Mutating a minibinder against a UxaA family hydrolase

The binder covers a surface of strands and loops on a UxaA family hydrolase from Variovorax, where aromatic and aliphatic side chains lie among charged ones. It is a 66-residue minibinder that meets this surface with two helices and their neighbouring loops.

Target sequence: MKRSIRLAAEDNVAIAFEEIVPDDWVECASIALRASSLVPFGHKIALVDIPKGQPVFRYGVPIGFTLSDVPSGAHVHSHNLCTYFLDHQ

Starting binder sequence: MKDFENMSAEEAAELIKDFRKRYKKSGDYEEESMEEIFNFALDIGEKKDSKELIKYAKEVLDEIRQ

Every structure here is computed, and every effect on binding is a prediction from those structures, not a measurement.

At the start, binder Met1, Leu15, Phe19 and Arg22 gather around target Phe17, while binder Phe19, Arg22, Tyr23 and Tyr29 lie against target Phe41. Binder Phe40 rests on target Leu7, and binder Asp3 and Glu36 form salt bridges with target Arg6 and Arg58, respectively.

Each mutant is made from the best design so far and compared with it, and its mutations are carried forward only where stated. Residues belong to the binder unless identified as the target's.

1. With p.Glu36Met, predicted affinity is about unchanged. Glu36, in helix 2, pairs with target Arg58, a salt bridge that neutral methionine cannot make. The mutant cannot be placed reliably on the target, so whether anything compensates is unknown.

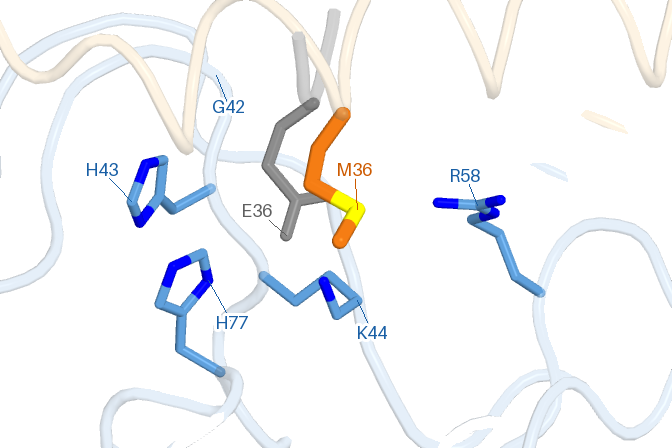
p.Glu36Met overlaid on the earlier pose, with the old side chain gray, the new one orange and target residues, including Lys44 and Arg58, blue. Each close-up shows one of several predicted models, with close polar atoms joined by dashes; the text counts only contacts that most of the models share.

2. The mutation p.Phe4Leu leaves predicted binding much as it was. In the N-terminal loop, Phe4 only grazes target Arg6, Leu7 and Tyr59. Leucine settles against target Ile5, and Ser33 gains a hydrogen bond to target Arg58, but these contacts bring no clear advantage.

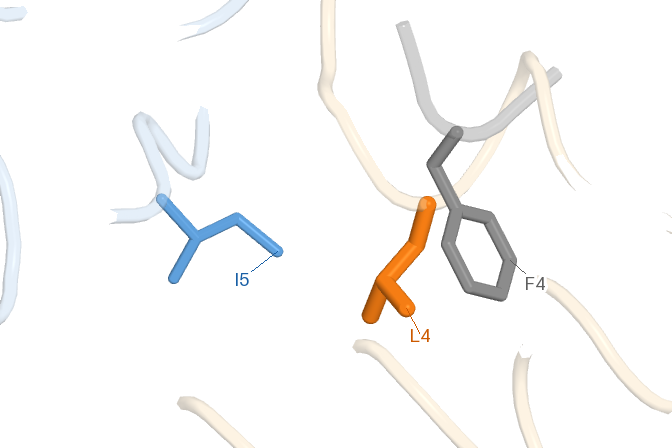
p.Phe4Leu beside target Ile5, with the old binder overlaid on the new pose.

3. For p.Tyr23Trp, the modelled interface holds steady. Tyr23, in helix 1, lies against target Phe41, whereas the larger tryptophan makes only glancing contact. The looser packing carries no evident cost.

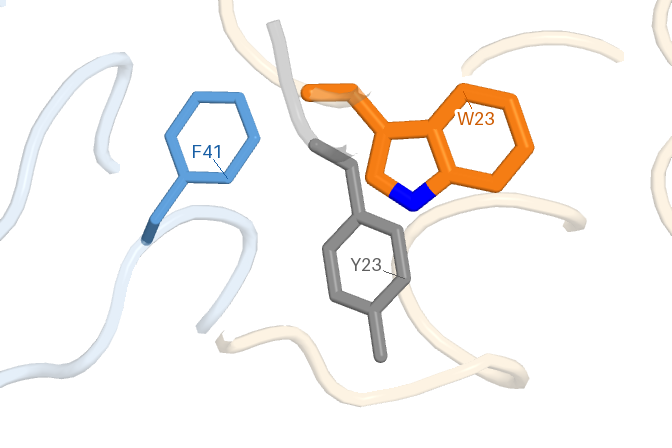
p.Tyr23Trp beside target Phe41.

4. The mutation p.Glu32Leu is expected to reduce affinity. Glu32, in helix 2, has no consistent partner on the target, and the mutant's binding position is uncertain. The contacts therefore do not explain the loss.

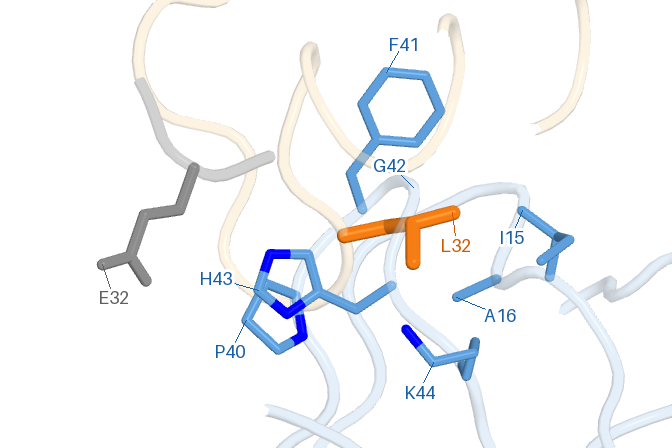
p.Glu32Leu overlaid on the earlier pose, near target Ile15, Phe41 and Lys44.

5. With p.Asp18Glu/p.Phe19Met/p.Phe40Ala, predicted affinity increases greatly. In helix 1, Asp18 scarcely reaches target Phe17; glutamate, one methylene longer, lies against that ring and forms a salt bridge with target Arg3. Flexible Met19 preserves the contacts with target Phe17 and Phe41. In helix 2, Phe40 touches target Leu7, whereas the small alanine meets target Tyr59. Ser33 also gains a hydrogen bond to target Arg58. Better charge pairing and a closer fit may both contribute, but no single mutation can be credited. All three are carried forward.

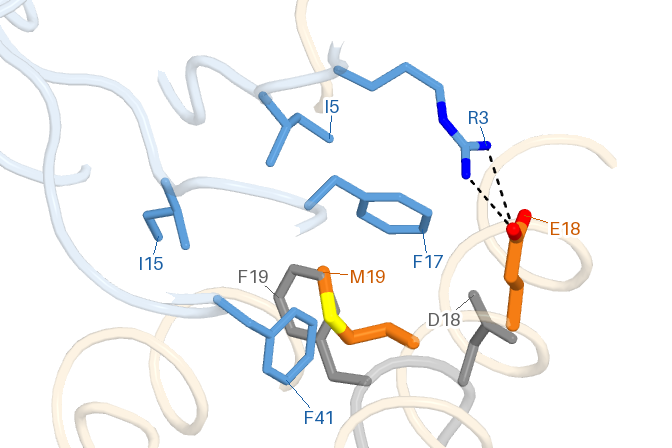
p.Asp18Glu/p.Phe19Met with target Arg3, Phe17 and Phe41.

6. For p.Phe4Lys/p.Arg22Tyr/p.Glu30Gln, predicted binding is far weaker. In the best design so far, Phe4 contacts target Ile5 and Leu7, and Arg22 contacts target Phe17 and Phe41. Glu30, in the loop between the helices, forms salt bridges with target Lys44 and Arg58 and a hydrogen bond with target His77. The mutant has no dependable placement. Adding charge beside hydrophobic residues and neutralizing Glu30 could outweigh any relief of repulsion between Arg22 and target Arg3.

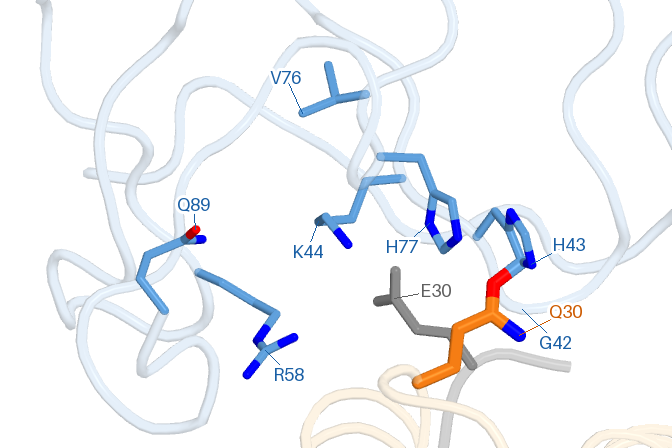
p.Glu30Gln with target His43, Lys44, Arg58 and His77.

7. With p.Phe4Tyr/p.Ser33Trp/p.Asp43Met, the modelled interface deteriorates sharply. In helix 2, Ser33 fits against target Ile15 while bonding to target Arg58, and Asp43 hydrogen-bonds to target Tyr59. The new contacts are uncertain. Tryptophan may overfill the serine's space, methionine is a poor hydrogen-bond acceptor, and Tyr4 adds a hydroxyl at a hydrophobic contact; their effects cannot be separated.

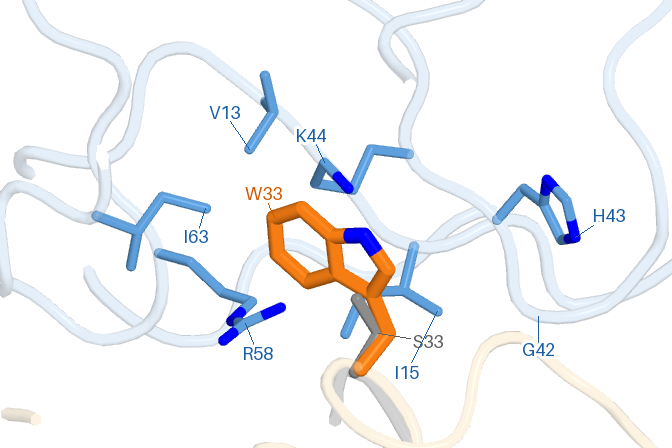
p.Ser33Trp overlaid on the earlier pose, near target Ile15, Lys44 and Arg58.

8. When p.Tyr23Trp is tried again, predicted affinity is lower. Both the old and new rings touch target Phe41, but Tyr29 loses its contact with that residue. The larger ring may disturb shared packing in this background, although the starting design tolerates it.

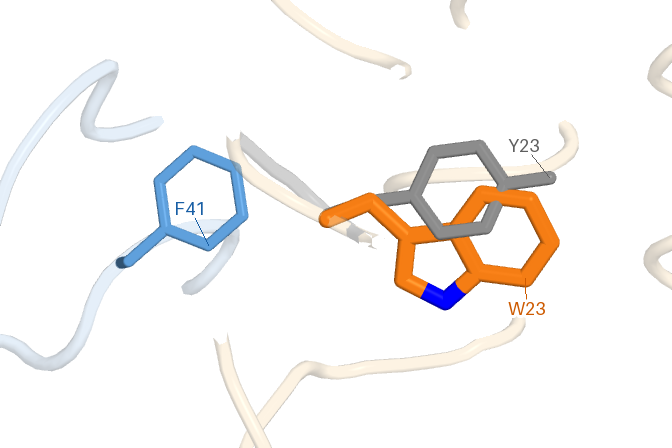
p.Tyr23Trp and target Phe41.

9. With p.Glu18Asn/p.Glu32Asp/p.Ser33His, predicted affinity decreases steeply. Asparagine cannot keep Glu18's salt bridge to target Arg3, aspartate shortens a side chain that now touches target His88, and histidine may be too large for the space by target Ile15 and Arg58. Any of these could matter, and the mutant's placement is unresolved.

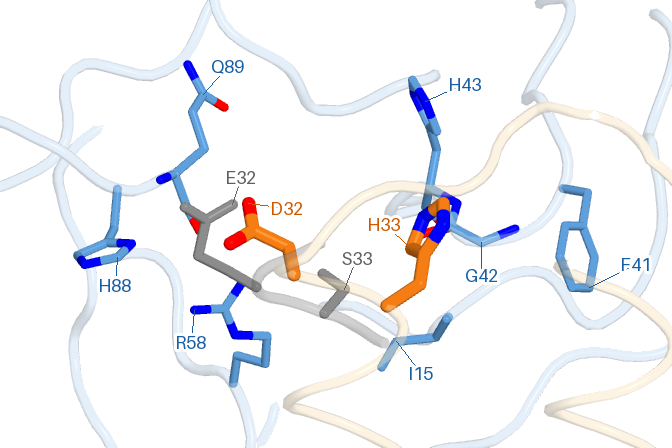
p.Glu32Asp/p.Ser33His overlaid on the earlier pose, near target Ile15, Arg58 and His88.

10. The mutation p.Ser33Lys is expected to reduce affinity greatly. A small hydrogen-bond partner of target Arg58 becomes a long, positive side chain that may repel it. The new contacts cannot be established, but large losses with tryptophan, histidine and now lysine alone suggest there is little room beside target Ile15.

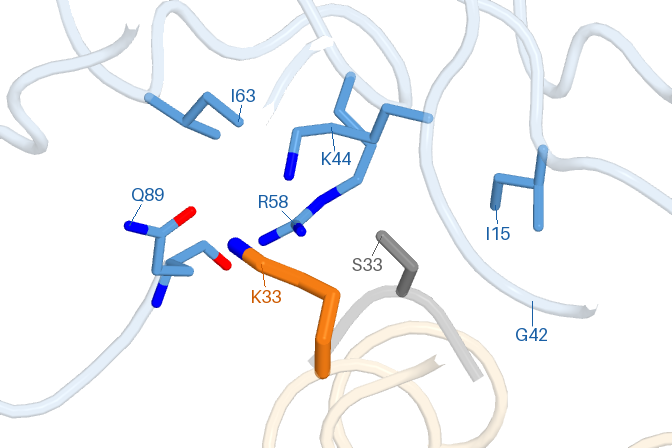
p.Ser33Lys overlaid on the earlier pose, near target Ile15, Lys44 and Arg58.

11. For p.Tyr29Trp, predicted binding is weaker. This loop position lies against target Phe41 with either side chain, so the contacts offer no clear explanation. A larger aromatic surface does not automatically fit better.

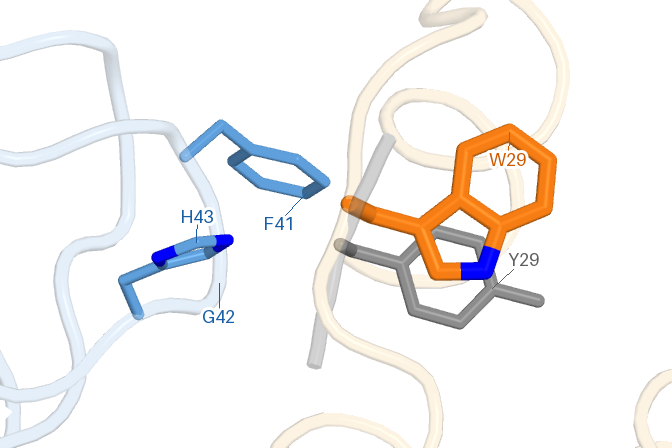
p.Tyr29Trp with target Phe41, Gly42 and His43.

12. With p.Met1Ile/p.Tyr29Asn/p.Glu30Arg, the modelled interface deteriorates. Residue 1 moves from target Arg3 to Ile5, keeping its backbone hydrogen bond to target Ala29. Asn29 leaves target Phe41, and Arg30 retains none of the glutamate's contacts, plausibly because target Lys44 and Arg58 repel it. Tyr23 also loses target Phe41, and Glu36 loses target Tyr59.

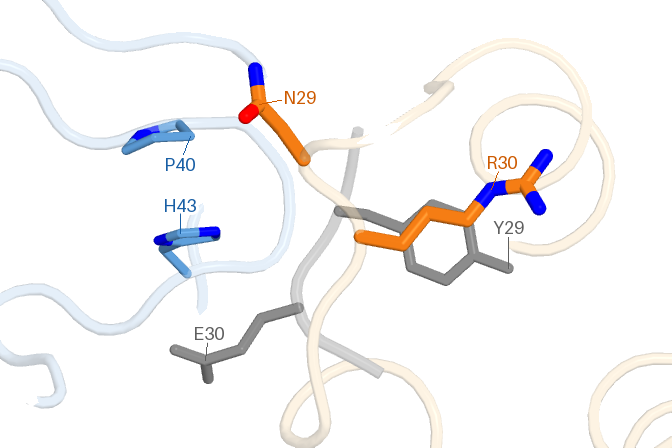
p.Tyr29Asn/p.Glu30Arg near target Pro40 and His43, with the old binder overlaid on the new pose.

13. After p.Glu30Asp, predicted affinity is essentially the same. The shorter acid still touches target His43 and pairs with target Lys44, but loses target Arg58 and His77. Met1 gains contact with target Phe17, and Arg22 hydrogen-bonds to that residue's backbone. These gains and the preserved charge may offset the shorter reach.

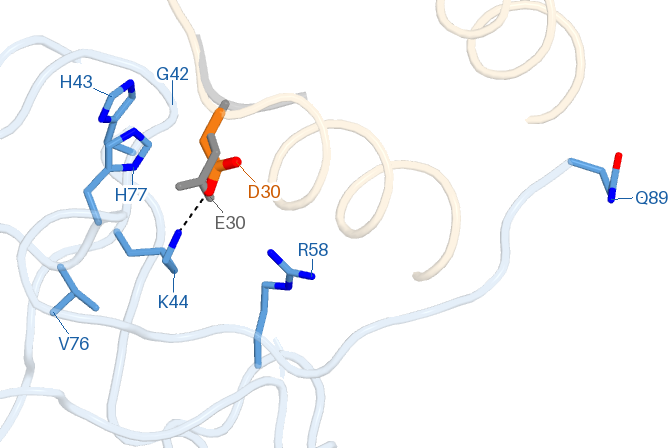
p.Glu30Asp with target His43, Lys44, Arg58 and His77.

14. For p.Glu5Asp/p.Glu30Asp/p.Glu32Asn, predicted affinity is much lower. Loop residue 5 trades a hydrogen bond to the backbone of target Ala9 for a backbone bond to target Leu7 and contact with target Tyr59, staying near the like-charged target Glu10. Asp30 pairs with target Lys44 but not Arg58, and Asn32 loses target His88. Tyr29 and Glu36 also part from target Phe41 and Tyr59, respectively. Since Asp30 alone is tolerated, the other mutations or the combination are probably responsible.

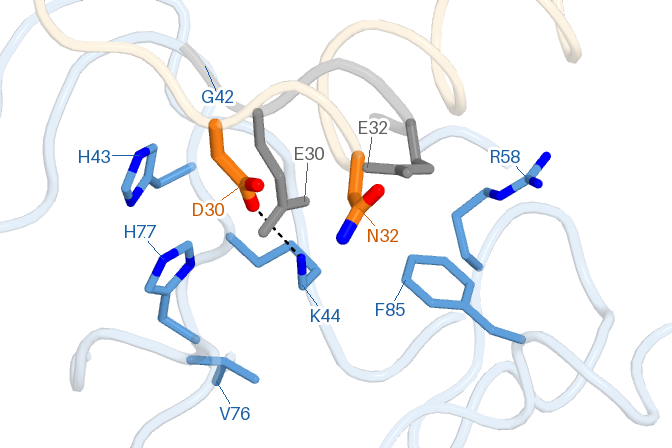
p.Glu30Asp/p.Glu32Asn with target His43, Lys44, Arg58 and His77.

15. With p.Glu18Gln/p.Met34Arg/p.Ala40Trp, predicted binding is much weaker. Glutamine removes the charge that pairs with target Arg3, arginine puts a charge where Met34 of helix 2 meets target Phe41, and tryptophan may crowd target Tyr59. No reliable bound arrangement emerges to distinguish these possibilities.

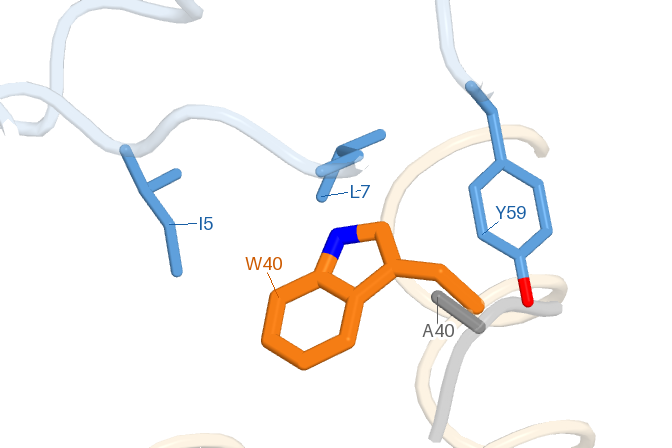
p.Ala40Trp overlaid on the earlier pose, near target Ile5, Leu7 and Tyr59.

16. When p.Glu36Met is tried again, the modelled interface improves. Glu36 now rests against target Arg58 and Tyr59 without its original salt bridge, so there may be less to lose than in the first mutant. Methionine contacts target Leu7 and Tyr59, which likely suit its nonpolar chain. Glu30 gains a backbone hydrogen bond with target Gly42. Asp3 and Glu5 lose packing against target Arg6 and Ala8, respectively, while Glu5 moves clear of target Glu10. Met36 is carried forward.

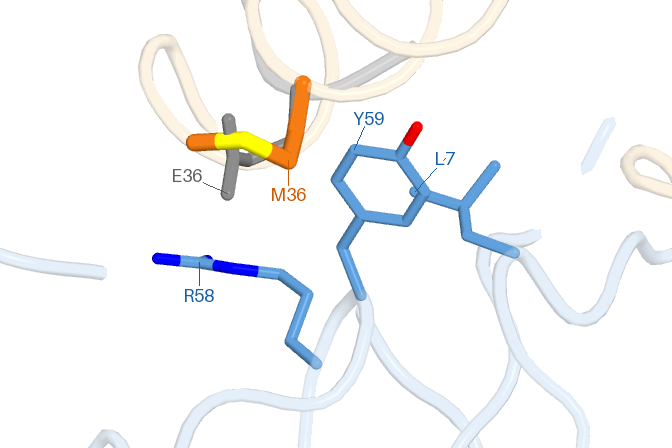
p.Glu36Met with target Leu7, Arg58 and Tyr59.

17. With p.Glu32Asp, predicted affinity decreases. In the best design so far, Glu32 pairs with target Arg58, touches and hydrogen-bonds to target His88, and makes a backbone bond with target Gln89. Aspartate keeps only the salt bridge, and Glu30 loses contact with target Gln89. Reach appears to matter here even when charge is preserved.

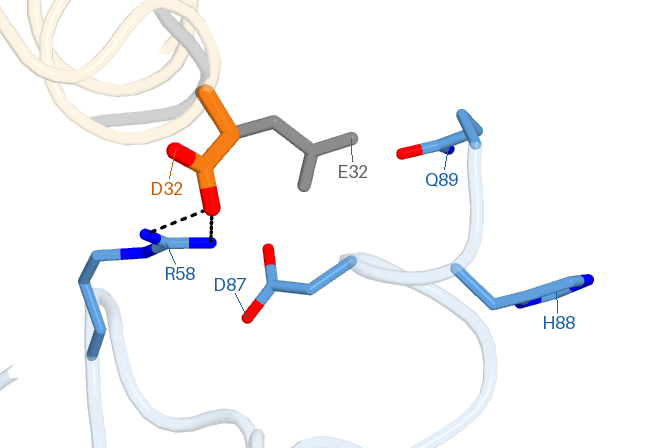
p.Glu32Asp with target Arg58, His88 and Gln89.

18. The combination p.Asp3Glu/p.Phe4Leu/p.Glu30Lys is expected to reduce affinity sharply. Glu3 keeps the salt bridge to target Arg6 and adds packing, while Leu4 preserves the phenylalanine's contacts. Lys30, however, loses all the glutamate's partners, including target Lys44 and His77, and neighbouring Asp28 and Tyr29 release target His43 and Phe41. Charge reversal is the likeliest cause, echoing Arg30, though neither is tested alone.

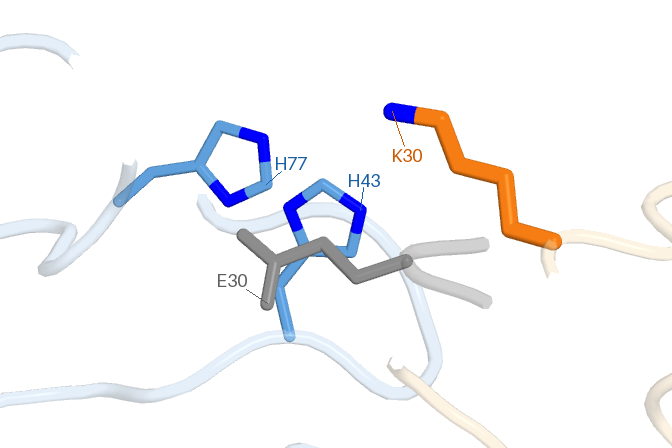
p.Glu30Lys near target His43 and His77, with the old binder overlaid on the new pose.

19. With p.Phe4Leu alone, predicted affinity is higher. Like phenylalanine, leucine touches target Ile5 and Leu7 and makes a backbone hydrogen bond with target Arg6. The gains lie nearby: Met1 meets target Phe17, Asp3 settles against target Arg6, and Glu5 adds a backbone bond with target Leu7. The smaller side chain may let this loop seat more closely, a benefit not seen in the starting design, where the loop is less engaged. Leu4 is carried forward.

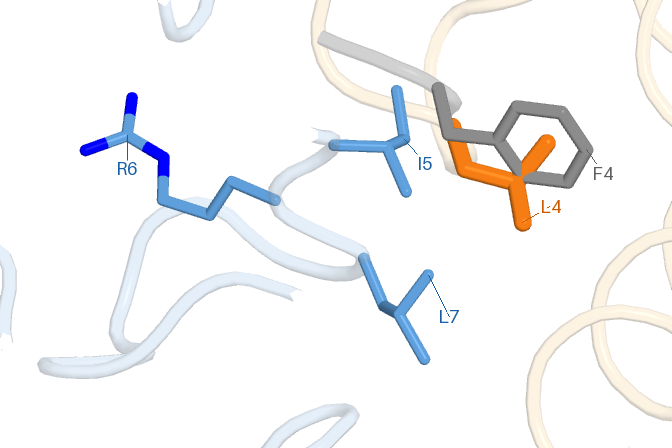
p.Phe4Leu with target Ile5, Arg6 and Leu7.

The best design overall is mutant 19, carrying p.Phe4Leu/p.Asp18Glu/p.Phe19Met/p.Glu36Met/p.Phe40Ala. Its predicted binding is far stronger than that of the starting design, and its interface is modelled with confidence.

Final binder sequence: MKDLENMSAEEAAELIKEMRKRYKKSGDYEEESMEMIFNAALDIGEKKDSKELIKYAKEVLDEIRQ

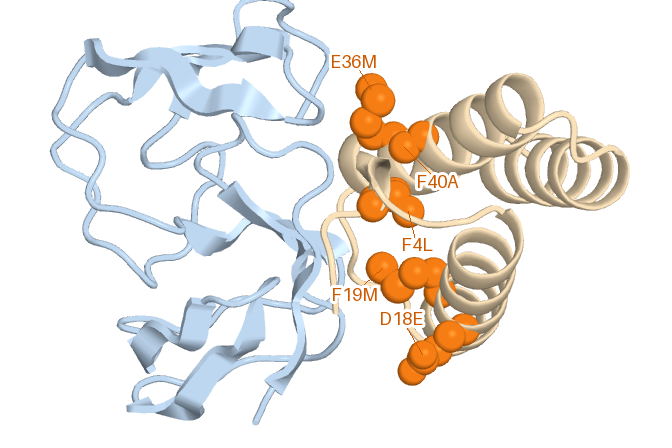
The final complex, with the target pale blue, the binder pale orange and side chains that differ from the start as orange spheres.

On this target, the predictions favor moderately sized nonpolar side chains around target Ile5, Leu7 and Tyr59. Leu4 and Met36 each help, though neither does in the starting design, so a neutral mutation can be worth retesting after the interface changes. Target Phe17 is covered by Leu15, Glu18 and Met19, and target Phe41 mainly by Met19, Arg22, Tyr23, Tyr29 and Met34. Glu18, which reaches target Arg3, flexible Met19 and small Ala40 are favored as a group.

At the polar patch, the predictions favor an acid at position 30 facing target Lys44, a full-length glutamate at 32 reaching target His88, and a small serine at 33 bonding to target Arg58. They argue against large side chains at 33, shortening or neutralizing Glu32, and tryptophan at 23 or 29. Positive charge at 30 also looks unfavourable, as does, less certainly, bulk at 40, although both are seen only alongside other mutations.